A binder for this site on a cyanovirin-N-like protein from Dothideomycetes has to deal with mixed chemistry: acidic side chains and the polar backbone of strands and loops lie alongside oily leucine, valine and phenylalanine residues. Covering the oily parts is usually favorable, but any polar group buried along with them needs a partner to replace the water it loses.

Target: MSFSKSSHTIALSSDSFLSAKCRTCGGEWQDSSVRLNDFLGNEDGAFQLGDRDFSLTAKDAAIEQTEDCCVLKACLRKRDGSWQEASVELDAFISNQDGELCL

Starting nanobody: QVQLQESGGGLVEAGGSLRLSCLGSGLTGDNYSMGWFRQAPGKEREFVASINMRTGRINYADSVKGRFTISRDNAKNTVYLQMSSLKPEDTAVYYCAGLEDKRAMVWGQGTQVTVSS

The predicted pose of the binder on its target:
Amino acid sequence: MSFSKSSHTIALSSDSFLSAKCRTCGGEWQDSSVRLNDFLGNEDGAFQLGDRDFSLTAKDAAIEQTEDCCVLKACLRKRDGSWQEASVELDAFISNQDGELCL
Amino acid sequence: QVQLQESGGGLVEAGGSLRLSCLGSGLTGDNYSMGWFRQAPGKEREFVASINMRTGRINYADSVKGRFTISRDNAKNTVYLQMSSLKPEDTAVYYCAGLEDKRAMVWGQGTQVTVSS
């Protein structure tokens, strides 16, 4: 379920912490964050779900929010040392549960 | 156009096993991953397992480690999920997902798995 439709002030800090102000069931806004390095990795220049520590071999990591979703973009280092642009839709696996960002 | 088609779902008693399959078509990249998510009634979709189709790197959610095994057949662009020691808590619609570099995630239509107690 898409967290980006029930959250605002979505930001990425330290290249791996996703933060937002998330709407609670009671209609209030709550600060929440999740560490993307806990479930995203870099496998030869592509994001790998369920892996970890993608940011250690990334540069230019940024959040791009569209009308429909929130996308993480970065340049990821490949095994041969070159860099490859990659992206992943965060709404696919992150949700807002009563004001808390959850995997 | 990328399309994913799941099969293998059904009804099984607790402690039993099922094997899910996901056939991919239209995948043109050389570094992509496929995997499984599931969604139980009234809950958010959650990650189950993934495999990188080029390198073979595998990841599991903690809740299924030791019980589920993901595997691939690159010649058929197919991913399998062997589920063992099934619990009623594993009841969900299981969705295949594909993540190709620089493209949006692609989802299958889902296959129902029901584990009776």

Numbering is sequential along each chain, with no antibody scheme applied. The structures are all computed and every outcome is inferred from them, so nothing here is a measurement.

At the start, the nanobody's CDR1 and CDR2 meet the target's polar E43, D44, Q48 and D51, while CDR3 and the framework cover the target's F47, L49, V88, A92 and F93. Each mutant is made from the running best and compared with it.

## Mutant 1: I51W

I51W, in CDR2, gives a large predicted loss. The isoleucine only grazes the target's Q48, yet with tryptophan the complex cannot be modelled with confidence. So faint a contact does not explain this; perhaps the rigid rings disturb the nanobody's own packing. The starting design remains the running best.

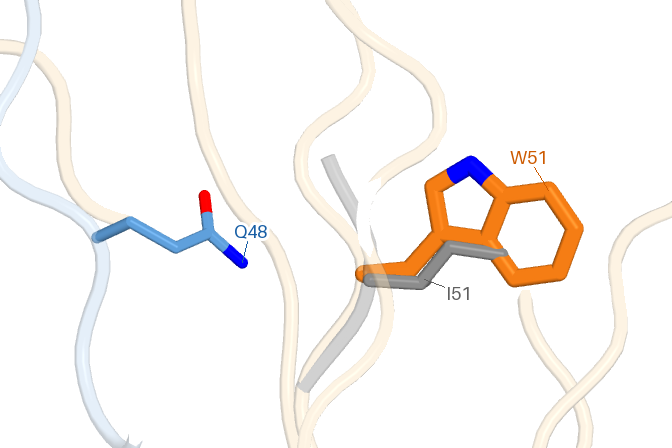
I51W laid onto the earlier pose beside target Q48, with the old side chain gray, the new one orange and the target blue. Each close-up shows one of several predicted models, with close polar atoms joined by dashes; some don't hold up in repeat predictions, and the text doesn't count them.

## Mutant 2: R103G

With R103G in CDR3, the nanobody is predicted to bind more tightly. The arginine has no lasting contact, whereas glycine forms a backbone-to-backbone hydrogen bond with the target's E89, and the binder's K102 gains a backbone hydrogen bond to target S87. Shedding the side chain probably lets the loop lie against this strand. This becomes the running best.

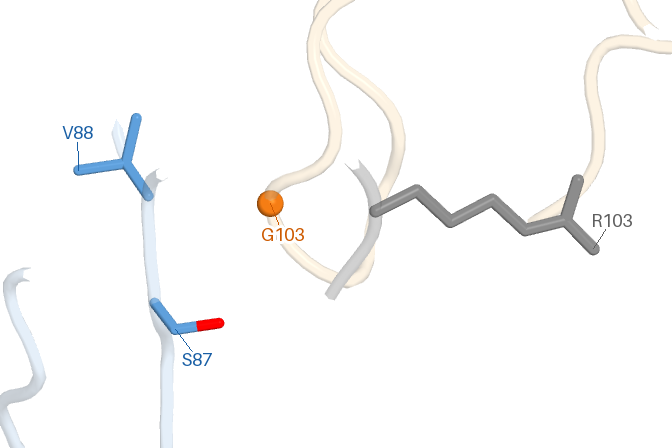
R103G near target S87 and V88, with the old binder laid onto the new pose.

## Mutant 3: S50K

S50K, in CDR2, makes binding far less likely, by the model. Serine hydrogen-bonds to the backbone of the target's L49, and lysine leaves no reliable pose. A long, charged side chain presumably cannot fit where a small hydroxyl sits so close to the target. Serine stays.

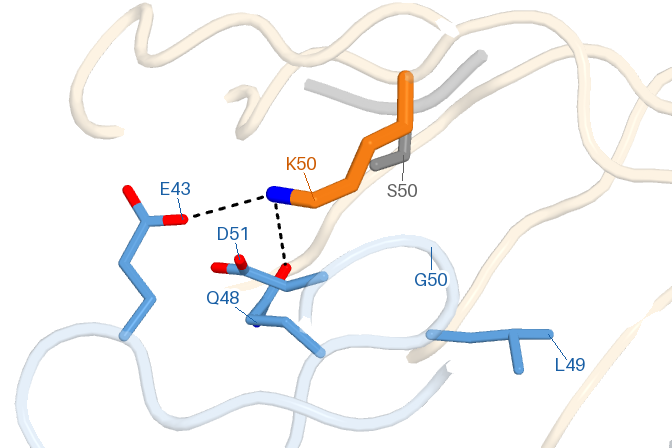
S50K with target E43, Q48, L49, G50 and D51.

## Mutant 4: G103S

G103S leaves predicted binding about the same. Serine lacks glycine's backbone bond to target E89 and only brushes S87. Other contacts reshuffle, perhaps compensating: the binder's N59 gains a hydrogen bond to target Q48, while its R57 loses a salt bridge to target E43. Glycine is kept.

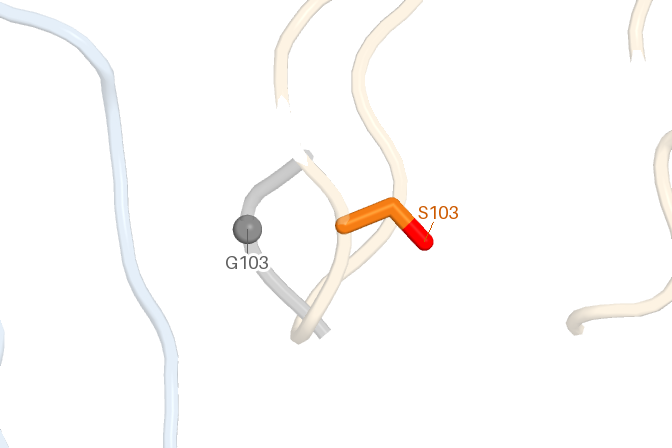
G103S with the old binder laid onto the new pose and no target residue close enough to draw.

## Mutant 5: L99K

The CDR3 replacement L99K yields a much poorer predicted binder. Leucine rests against the target's F47 and V88, and with lysine the model finds no convincing complex. The likely cost is burying a charge against oily side chains that cannot pair with it. Leucine stays.

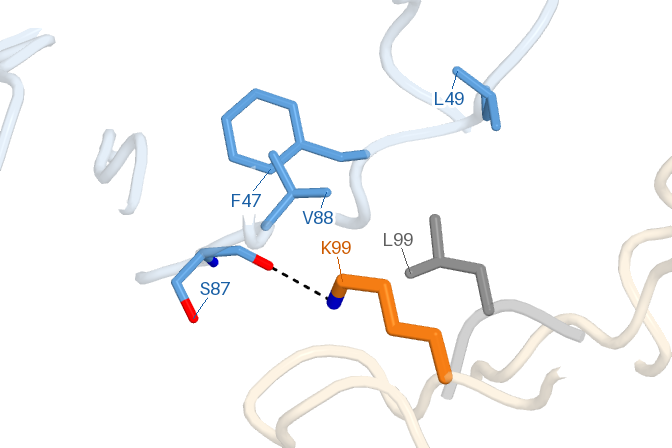
L99K with target F47, L49, S87 and V88.

## Mutant 6: A104Y

After A104Y in CDR3, the modelled interaction is essentially unchanged. Alanine hardly reaches the target's E89 and tyrosine lies against it, but the salt bridge from binder R57 to target E43 disappears. There seems to be room for a ring without any net reward, and the replacement is not carried forward.

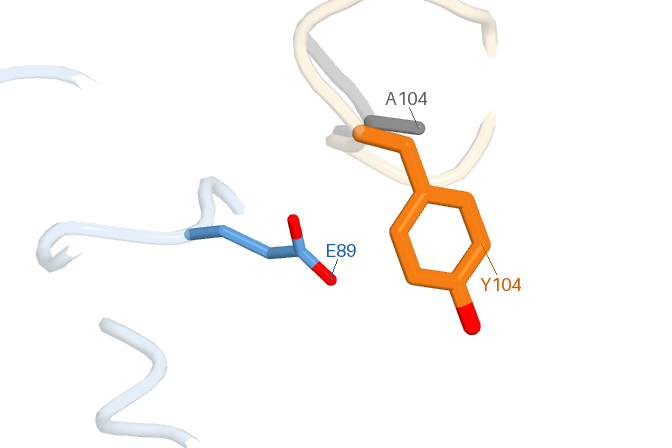
A104Y beside target E89.

## Mutant 7: R57H

R57H, in CDR2, is neither a predicted gain nor a loss. Arginine forms salt bridges with the target's E43 and D51. Histidine still leans on E43, hydrogen-bonds to D51 and adds a backbone hydrogen bond with Q48. Hydrogen bonds can apparently stand in for the charge pairs here. The running best keeps arginine.

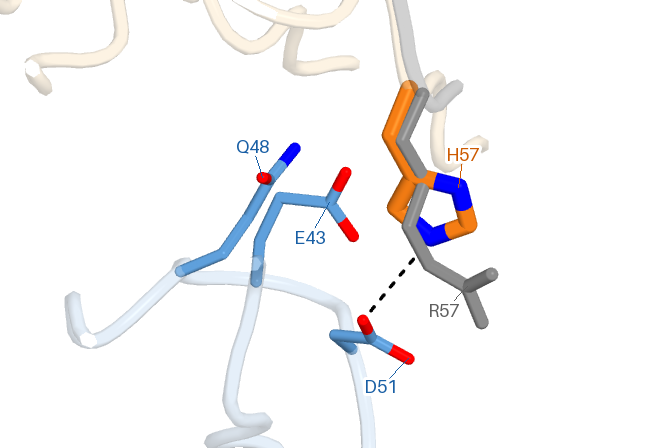
R57H with target E43, Q48 and D51.

## Mutant 8: T55K

T55K, also in CDR2, is predicted to bind far more weakly. Threonine hydrogen-bonds to the target's E43 and sits against both E43 and R79; the lysine mutant has no trustworthy pose. Lysine might seem a natural partner for glutamate, but it may overshoot this short-range bond and bring its charge too near R79. Threonine stays.

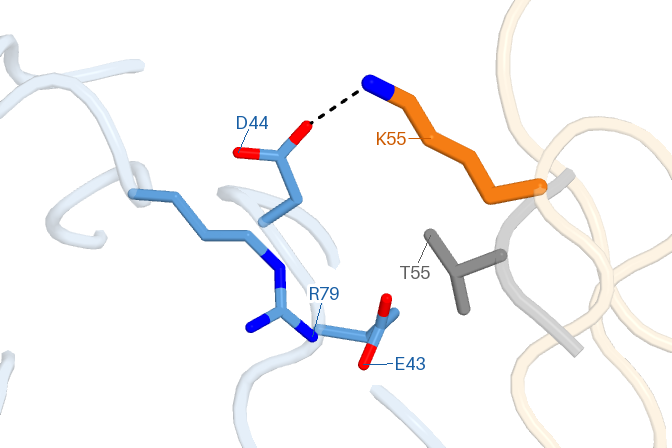
T55K with target E43, D44 and R79.

## Mutant 9: I51R

With I51R, the nanobody is about as likely to bind as before, by the model. Arginine, like isoleucine, just skims the target's Q48. Length alone therefore seems not to be tryptophan's problem, and a flexible chain may find room that rigid rings cannot. Isoleucine is retained.

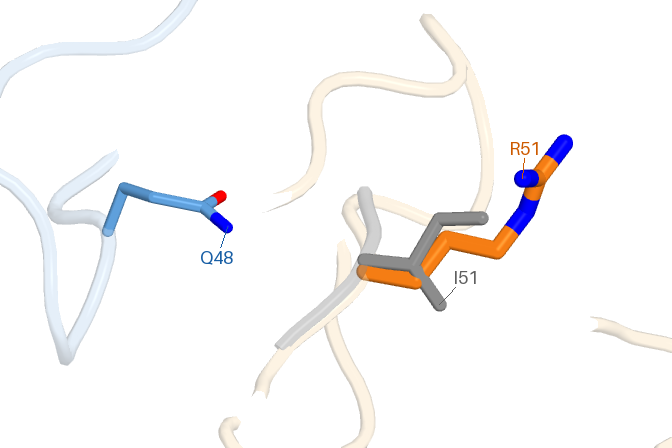
I51R beside target Q48.

## Mutant 10: S50T

S50T makes the modelled interaction stronger. Threonine keeps serine's hydrogen bond to the target's L49 backbone and adds one to Q48. The binder's N59 also bonds to Q48, and the binder's F47 meets target F39, although R57 of the binder gives up its salt bridge to target E43. Unlike lysine, threonine preserves a short hydroxyl, and its methyl may help orient it. This is the new running best.

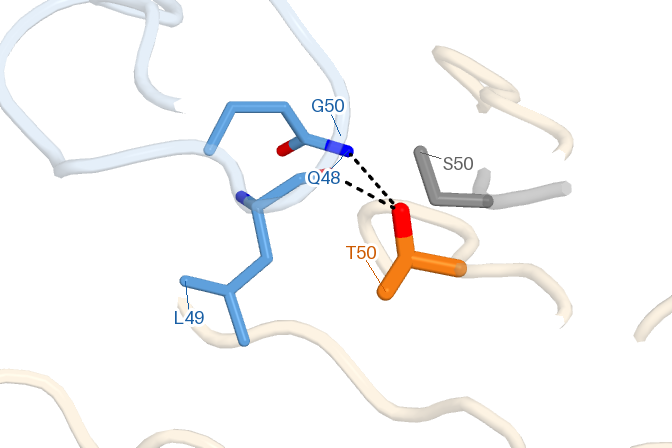
S50T with target Q48, L49 and G50.

## Mutant 11: N59L

N59L, in CDR2, is a predicted loss. Asparagine hydrogen-bonds to the target's Q48 and G50 backbone, while leucine can only nestle against F39 and G50. The pose shifts, and the binder's N31 loses its bond to the target's D44 backbone. New contacts elsewhere evidently do not make up the difference, so asparagine stays.

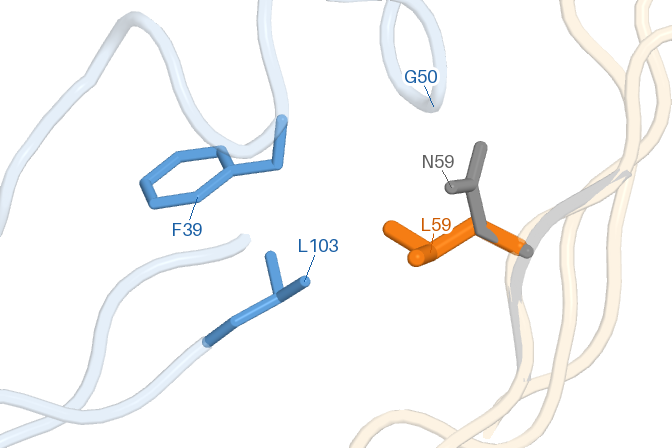
N59L with target F39, G50 and L103, the old binder laid onto the new pose.

## Mutant 12: N59K

N59K also gives a poorer predicted binder. Lysine gains a salt bridge with the target's D51 but makes neither of asparagine's hydrogen bonds, and the binder's T50 loses its bond to target Q48. Taken with leucine, this suggests that the amide supports a network that neither oily contact nor charge replaces. The running best stands.

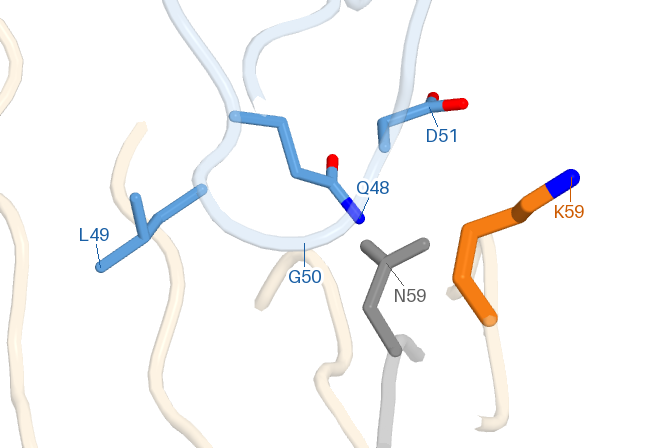
N59K with target Q48, L49, G50 and D51.

## Mutant 13: L99R

By the model, L99R is much less likely to bind. Leucine here touches the target's F47, L49 and V88, and arginine leaves the pose uncertain. As with lysine, a long cation seems badly matched to this hydrophobic patch. Leucine is kept.

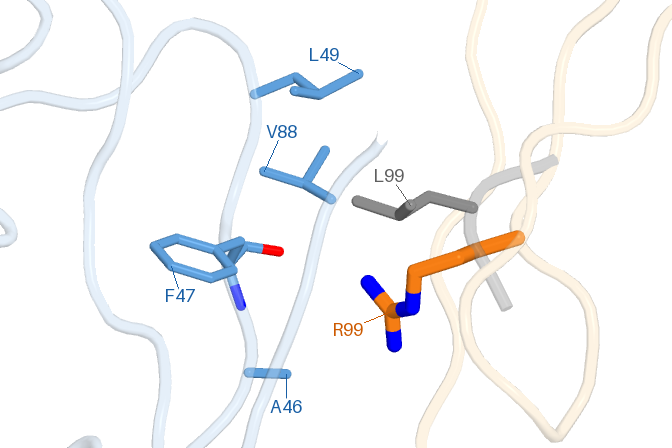
L99R laid onto the earlier pose, with target A46, F47, L49 and V88.

## Mutant 14: N31Y

For N31Y, in CDR1, the modelled interaction gets much weaker. Asparagine hydrogen-bonds to the backbone of the target's E43 and D44 and touches A46, but tyrosine holds no stable contact. The binder's L99 also comes away from target F47 and L49, so losing this anchor may loosen distant parts of the interface. Asparagine stays.

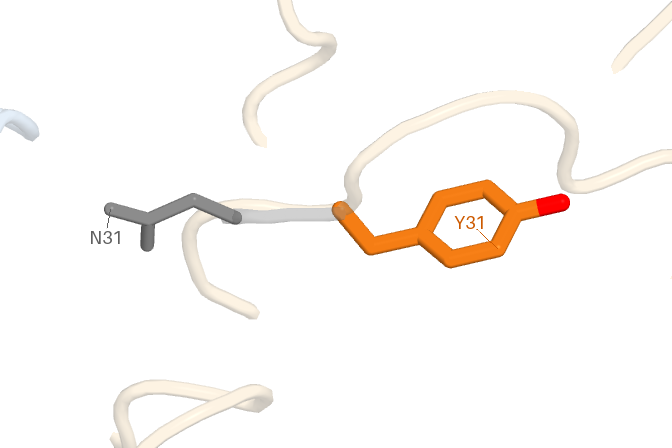
N31Y with the old binder laid onto the new pose and no target residue near enough to draw.

## Mutant 15: N31Q

N31Q brings a large predicted loss as well. Glutamine keeps the bond to the target's D44 backbone but misses E43 and A46, and the binder's L99 slips off target L49. The amide is the same and only one methylene longer, which suggests that exact reach matters. The replacement is dropped.

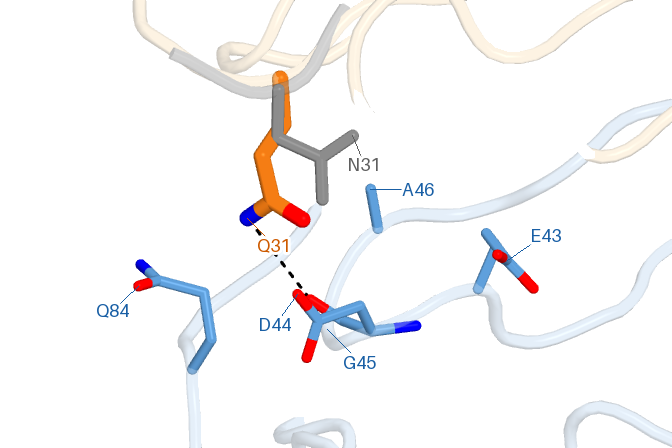
N31Q with target E43, D44, G45, A46 and Q84.

## Mutant 16: G103Y

The G103Y mutant is predicted to bind more weakly. Glycine's backbone bond to the target's E89 goes, and tyrosine finds no consistent contact of its own. With serine tolerated and both arginine and tyrosine less favorable, bulk probably keeps the loop off the strand. Glycine stays.

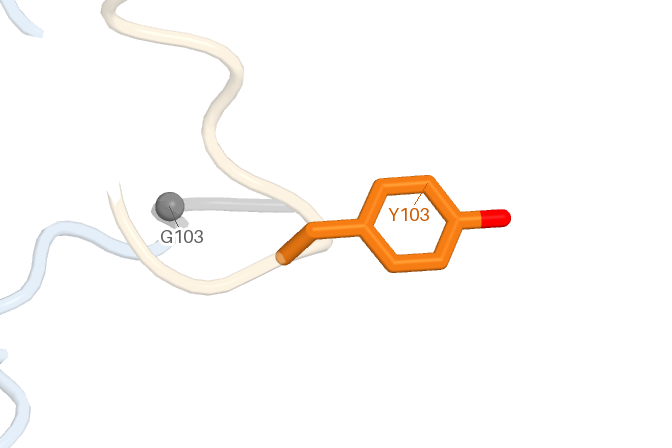
G103Y with the old binder laid onto the new pose and no target residue within drawing range.

## Mutant 17: S33Q

S33Q, in CDR1, produces a better predicted binder. Serine scarcely reaches the target's Q48, whereas glutamine lies along it and hydrogen-bonds to the backbone of target F47 and L49. The longer side chain seems to span a gap to the strand, outweighing the lost contact between binder L99 and target F47. It becomes the running best.

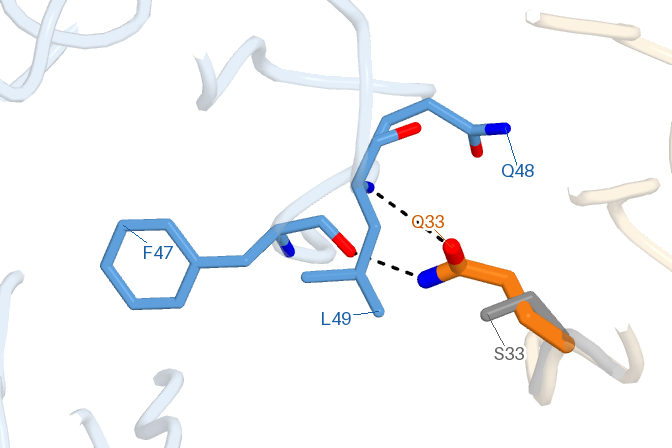
S33Q with target F47, Q48 and L49.

## Mutant 18: N52F

N52F, in CDR2, is a large predicted loss. Asparagine hydrogen-bonds to the target's Q48 and rests on E43. Phenylalanine touches E43, A46 and Q48 but cannot make that bond, and the binder's Q33 loses its packing against Q48. The ring probably crowds a polar cluster while leaving its groups unpaired. Asparagine stays.

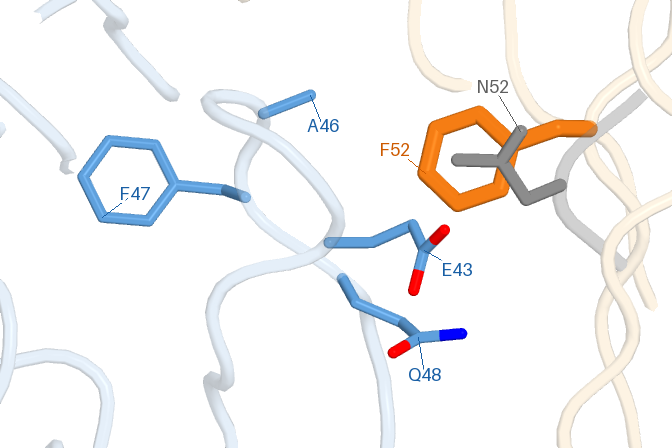
N52F with target E43, A46, F47 and Q48.

## What this target wants

The best design overall carries R103G, S50T and S33Q. It is a far better predicted binder than the start, with a confidently modelled interface.

Final nanobody: QVQLQESGGGLVEAGGSLRLSCLGSGLTGDNYQMGWFRQAPGKEREFVATINMRTGRINYADSVKGRFTISRDNAKNTVYLQMSSLKPEDTAVYYCAGLEDKGAMVWGQGTQVTVSS

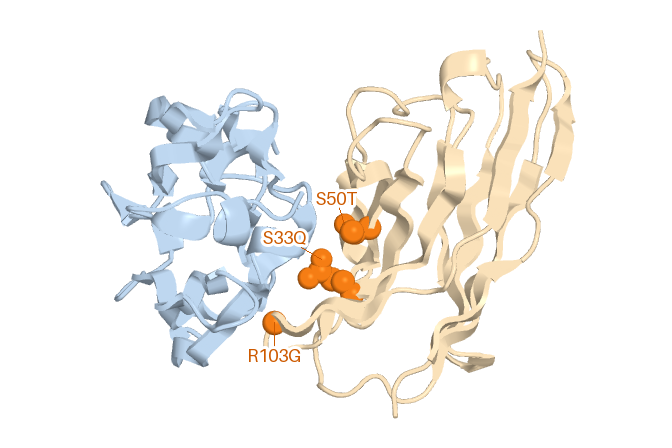
The whole final complex, with the target pale blue, the binder pale orange and the side chains that differ from the start as orange spheres.

The predictions favor polar side chains of the right length along the target's E43 to D51 stretch, often bonded to its backbone. On the binder, that means asparagine at 31, 52 and 59, glutamine at 33, and threonine at 50 and 55. Position 57 accepts arginine or histidine.

They also favor leucine at binder position 99, against target L49 and V88. The binder's F37, F47, M105 and W107 cover the neighboring oily surface, though they are not varied here. Position 103 does best small, with glycine pairing backbone to backbone with target S87 and E89.

The predictions argue against positive charge at binder positions 50, 55, 59 and 99, aromatic rings at 31, 51, 52 and 103, leucine at 59, and even a slightly longer amide at 31. Despite the acidic residues at this site, fitted hydrogen bonds are favored over added charge or bulk.